# Fitting a helical minibinder to a Streptomyces phosphoribosyltransferase

How do you grip a surface that is greasy in some places and charged in others? Our site on this Streptomyces phosphoribosyltransferase offers tryptophans and small aliphatic residues next to glutamates and arginines. A binder has to cover the nonpolar surface without stranding those charges away from water.

Here is the target: MTGRVFSGSGPFLMSEPALEASLDALASAVTSQGSVDLIVGIAGGGVWPAAGLAARLGAPVFRVTARHNPSDALRTQATGQVSVHLDAPLADRLGGRILLVDDICGTGATFTAVARALTPRLERGCAMETLAVCTNTGSGQRPNWSAHAVDDWVVFPWEQPPVGIRLVPLPAPEVTST

And here is our 72-residue starting binder: MTEKDRFVLKQFVRASQNNPKFRKLYIEFLKKNGVDVNPDSVSEEELQEIYEKTPDSMYDFFDFWVNNPLKF

Every structure here is a model, and every effect on binding comes from calculation, not experiment. We compare each mutant with the reference, meaning the best design so far.

## The aromatic face of helix 4

We begin with Y59->M. The binder's tyrosine lies against target R63 and A88 and hydrogen-bonds to the backbone of D87. Predicted affinity is lower. Methionine keeps only R63, and binder M58 loses target W48, although binder K4 gains a backbone hydrogen bond to it. The missing ring and hydroxyl probably account for the cost.

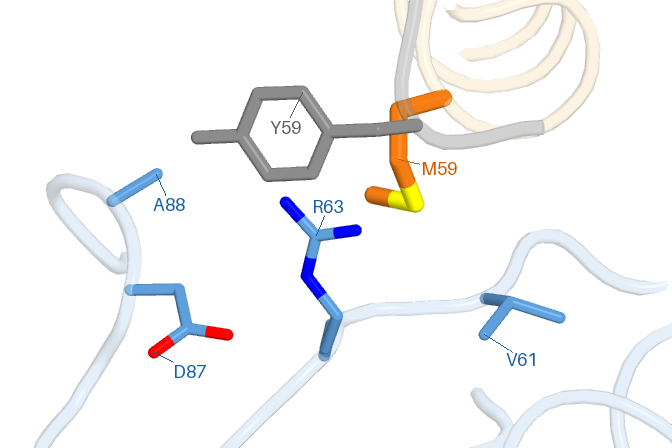
Y59->M beside target V61, R63, D87 and A88, with the old side chain gray, the new one orange and target residues blue. In every panel, a dashed line is a polar contact in that particular model; the text goes by what most predictions agree on, which may be fewer bonds.

Next is F62->W, at a binder phenylalanine that rests on target A51, A54 and V61. The modelled interaction gets weaker. Tryptophan leaves the alanines and lies along the target's own V61, F62 and R63, while the K4 backbone bond appears again. The larger ring seems to fit the alanine patch poorly.

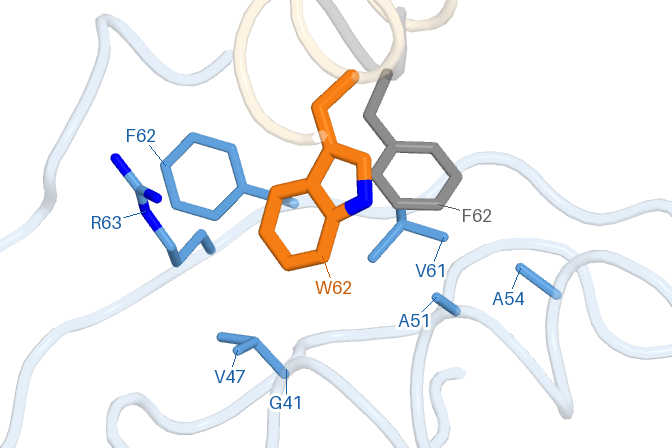
F62->W with target G41, V47, A51, A54, V61, F62 and R63.

With F62->Q, the same nonpolar patch is offered an amide. Predicted affinity is lower, and the binder cannot be placed reliably. Together, these replacements suggest that both the size and the nonpolar character of phenylalanine matter.

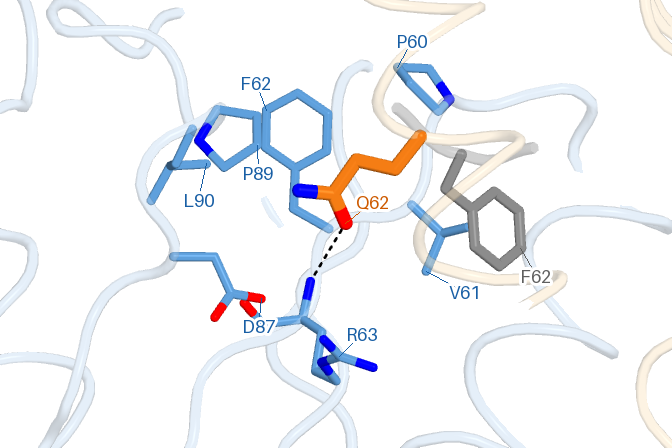
F62->Q with target P60, V61, F62, R63, D87, P89 and L90.

A turn further along, we try W65->F. The binder's tryptophan spreads across target A54, G58, A59 and P60. The modelled interaction gets much weaker, with no dependable binding arrangement. Such small residues leave a shallow surface, which may take a broad ring to cover.

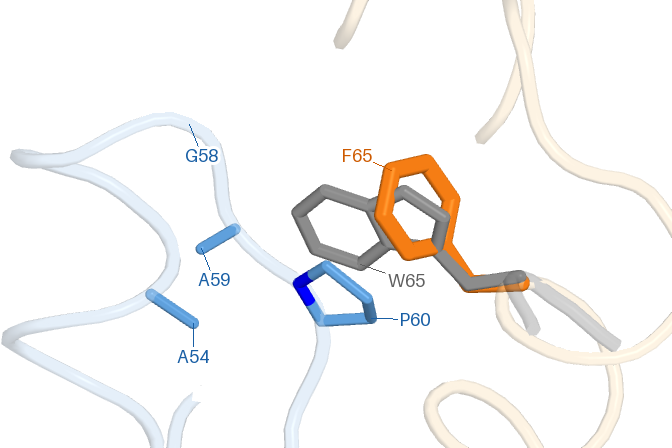
W65->F laid onto the reference pose, with target A54, G58, A59 and P60.

Y59->V returns to the tyrosine that touches target R63, A88 and D87. Predicted affinity is lower, and the binder's placement is uncertain. Like methionine, valine has neither ring nor hydroxyl, so a merely hydrophobic side chain appears insufficient.

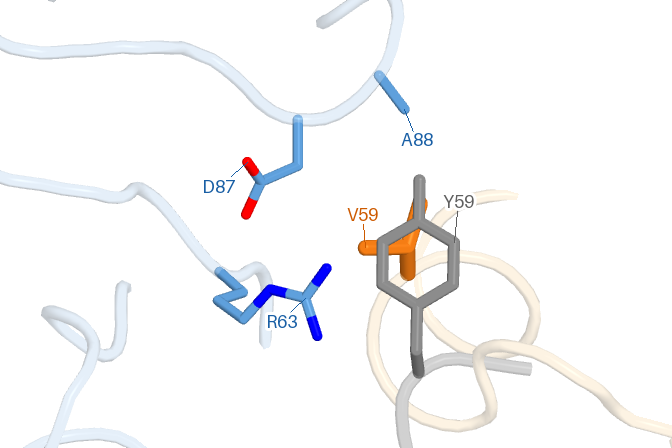
Y59->V with target R63, D87 and A88.

## The nonpolar contacts of helix 1

Now consider K4->M, where the binder's lysine leans on target W48 and W158. Predicted affinity is essentially unchanged, so we keep the reference. Methionine touches the same tryptophans, suggesting that lysine contributes through its hydrocarbon stem more than its charge.

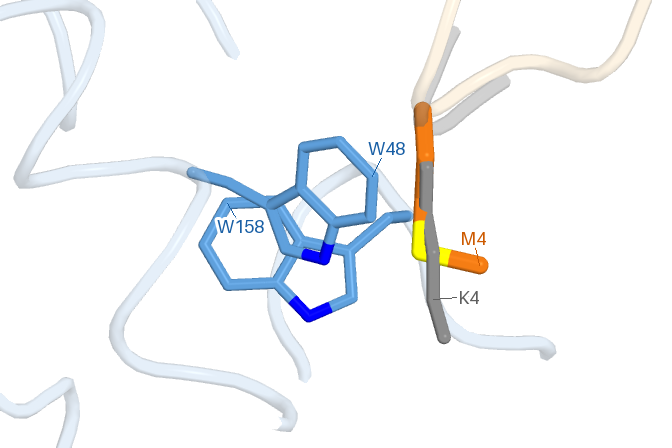
K4->M with target W48 and W158.

In F12->M, we exchange a binder ring that sits against target A51. The modelled interaction gets weaker, and no trustworthy pose emerges. The rigid ring may brace the binder as well as cover the alanine, something flexible methionine could do less well.

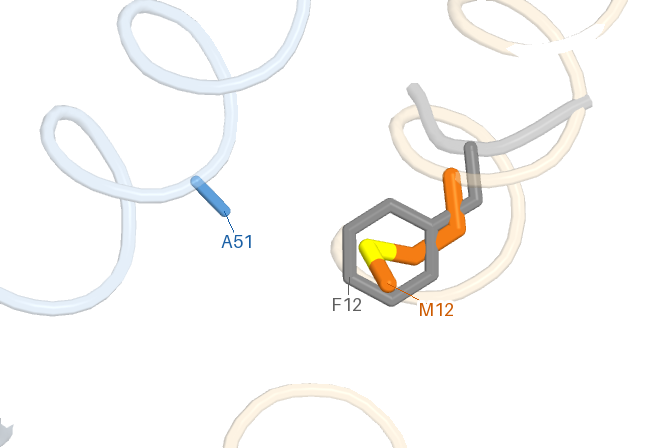
F12->M with target A51.

## Around the contact surface

N38->D changes a binder loop residue that has no lasting contact with the target. Predicted affinity is higher, and this mutant becomes the reference. Aspartate makes no steady contact either, and binder F62 actually loses target A54. The contacts do not explain the gain.

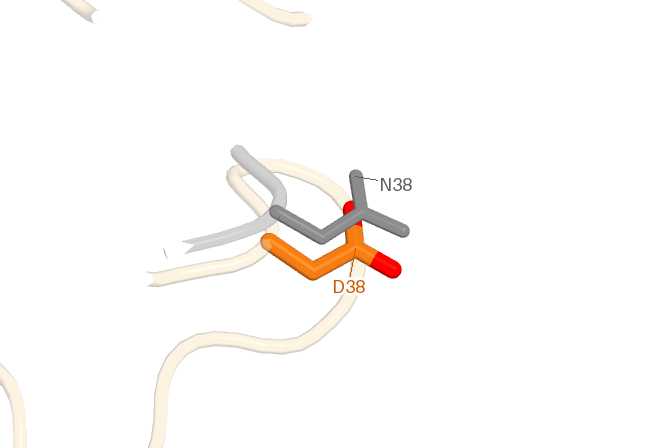
N38->D, with no target residue near enough to draw.

N67->D makes the same chemical change in helix 4, again at an asparagine without a steady target partner. This time the modelled interaction gets much weaker. The aspartate finds no partner, while binder R14 comes close to the like-charged target R56. That could be repulsive, but it does not establish the cause.

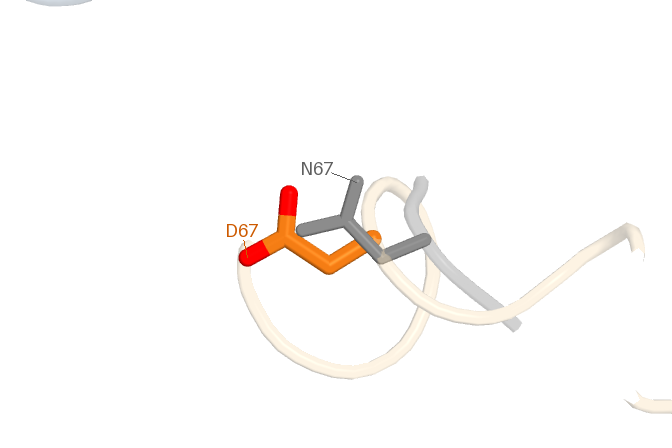
N67->D, with no target residue within drawing range.

In the binder's helix 2, L25->I alters a leucine that makes no regular contact with the target. Predicted affinity is lower. Isoleucine also stays clear, but binder W65 loses target A54. Perhaps branching near the backbone disturbs the helix and the packing it supports.

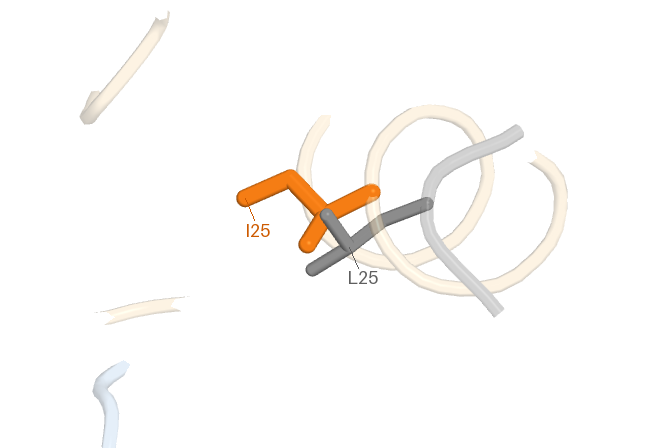
L25->I, shown without nearby target residues.

Close by, I27->T replaces another binder residue with no persistent target contact. The modelled interaction gets stronger, so we carry T27 forward alongside D38. Threonine gains no contact, and the reason remains unclear. Notice that binder R14 approaches target R56 here too, so that pairing alone is a poor explanation for the N67->D result.

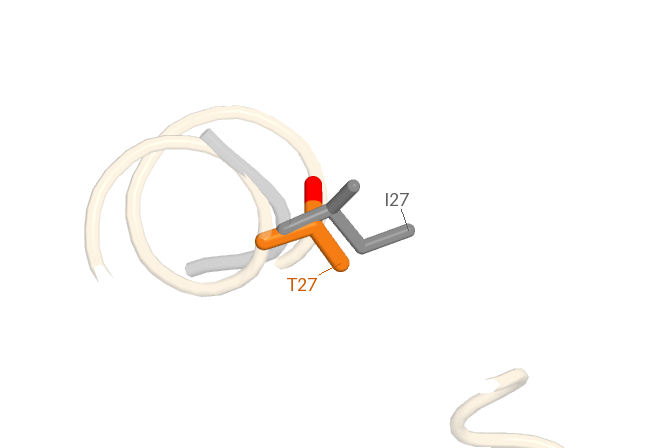
I27->T, with no target residue close enough to show.

## Helix 1's polar contacts and the C-terminal end

Q11->N shortens a binder glutamine that hydrogen-bonds to target E20 and R56 and rests over G52. Predicted affinity is much lower, and the model settles on no convincing pose. The amide survives, but one methylene shorter it probably cannot reach both charged partners.

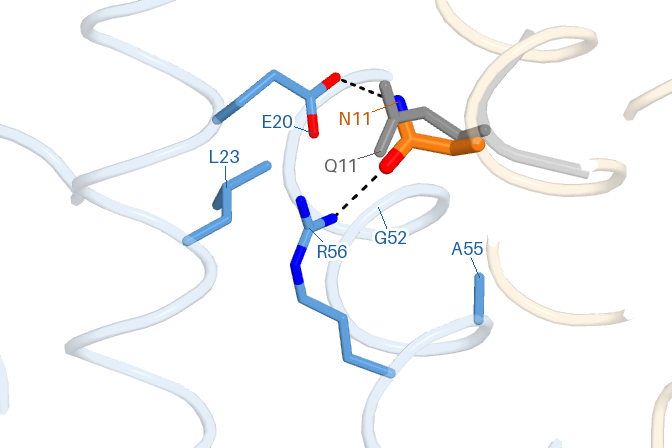
Q11->N with target E20, L23, G52, A55 and R56.

K71->L, in the binder's tail, removes a lysine that forms a salt bridge with target D37. The modelled interaction gets much stronger, and we adopt this mutant as the reference. Leucine itself has no steady target contact, but the binder shifts position.

Binder E3 and R6 now lie against target E16, with E3 also hydrogen-bonding to its backbone. Binder V8 and F12 leave target A51, and binder M58 leaves V47. One possible reading is that the salt bridge was holding the binder in a less favorable arrangement.

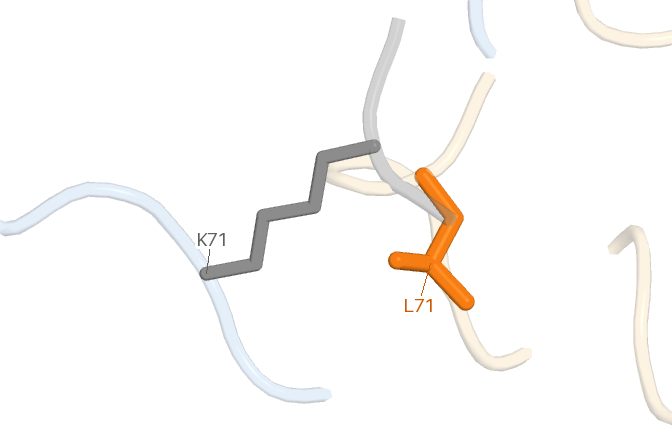
K71->L with the old binder laid onto the new pose and no target residue near enough to draw.

From this new pose we try Q11->Y. The binder's glutamine still links target E20 and R56 above G52. Predicted affinity is much lower, without a credible placement. With both a shorter amide and a bulky ring faring badly, the site seems to need glutamine's particular reach and its ability to donate and accept hydrogen bonds.

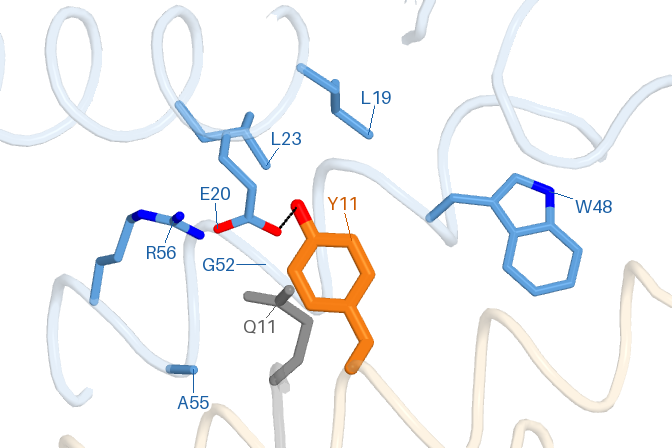
Q11->Y with target L19, E20, L23, W48, G52, A55 and R56.

V66->I enlarges a binder valine that now touches target V47, V61 and R63, with a backbone-to-backbone hydrogen bond to R63. The modelled interaction is about as strong as before, and the reference stands. Isoleucine keeps V47, R63 and the hydrogen bond but loses V61, so the extra carbon apparently adds no useful packing.

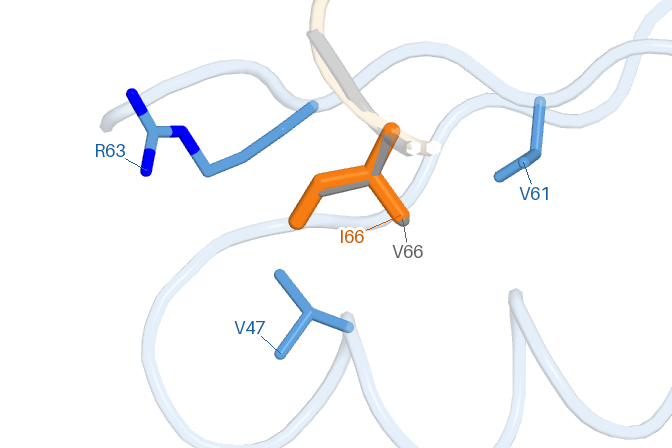
V66->I with target V47, V61 and R63.

## The assembled interface

The best design carries I27->T, N38->D and K71->L. Its predicted affinity is much higher than the starting binder's, and its interface is modelled with confidence.

Its sequence is: MTEKDRFVLKQFVRASQNNPKFRKLYTEFLKKNGVDVDPDSVSEEELQEIYEKTPDSMYDFFDFWVNNPLLF

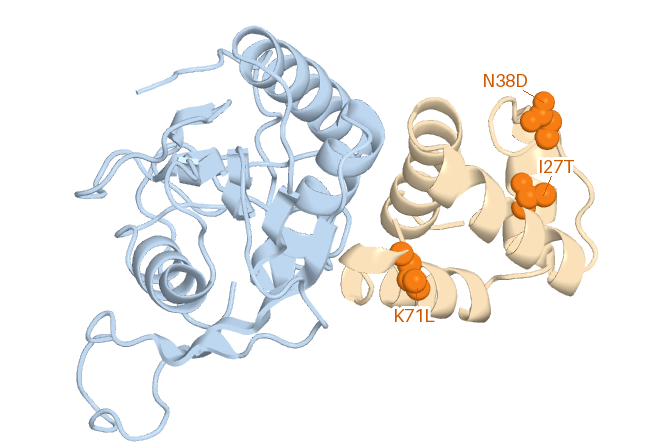
The whole final complex, with the target pale blue, the binder pale orange and side chains that differ from the start as orange spheres.

So what does this target want? On helix 1, the predictions favor glutamine at binder position 11, spanning target E20 and R56. Around it, binder K10 and R14 form salt bridges with target E16 and E20. Binder F7 and V8 cover target W48, while position 4 accepts the long chain of either lysine or methionine against W48 and W158.

On helix 4, they favor aromatics. Binder Y59 ends up on target W48, F62 on V47, W48 and A51, and W65 on A51 and V61. These, like binder F12, were tested only before the pose shifted, so their preferences are less certain now. Position 66 takes valine or isoleucine. Binder D63 and N67 give target R63 polar partners, and binder P69 and L70 cover target L90.

The predictions argue against exchanging those aromatics, changing Q11, or putting aspartate at binder position 67 or isoleucine at 25. They favor threonine at 27, aspartate at 38 and leucine over lysine at 71. None of those retained residues steadily touches the target, so look beyond the direct contacts, and do not assume that every salt bridge is worth keeping.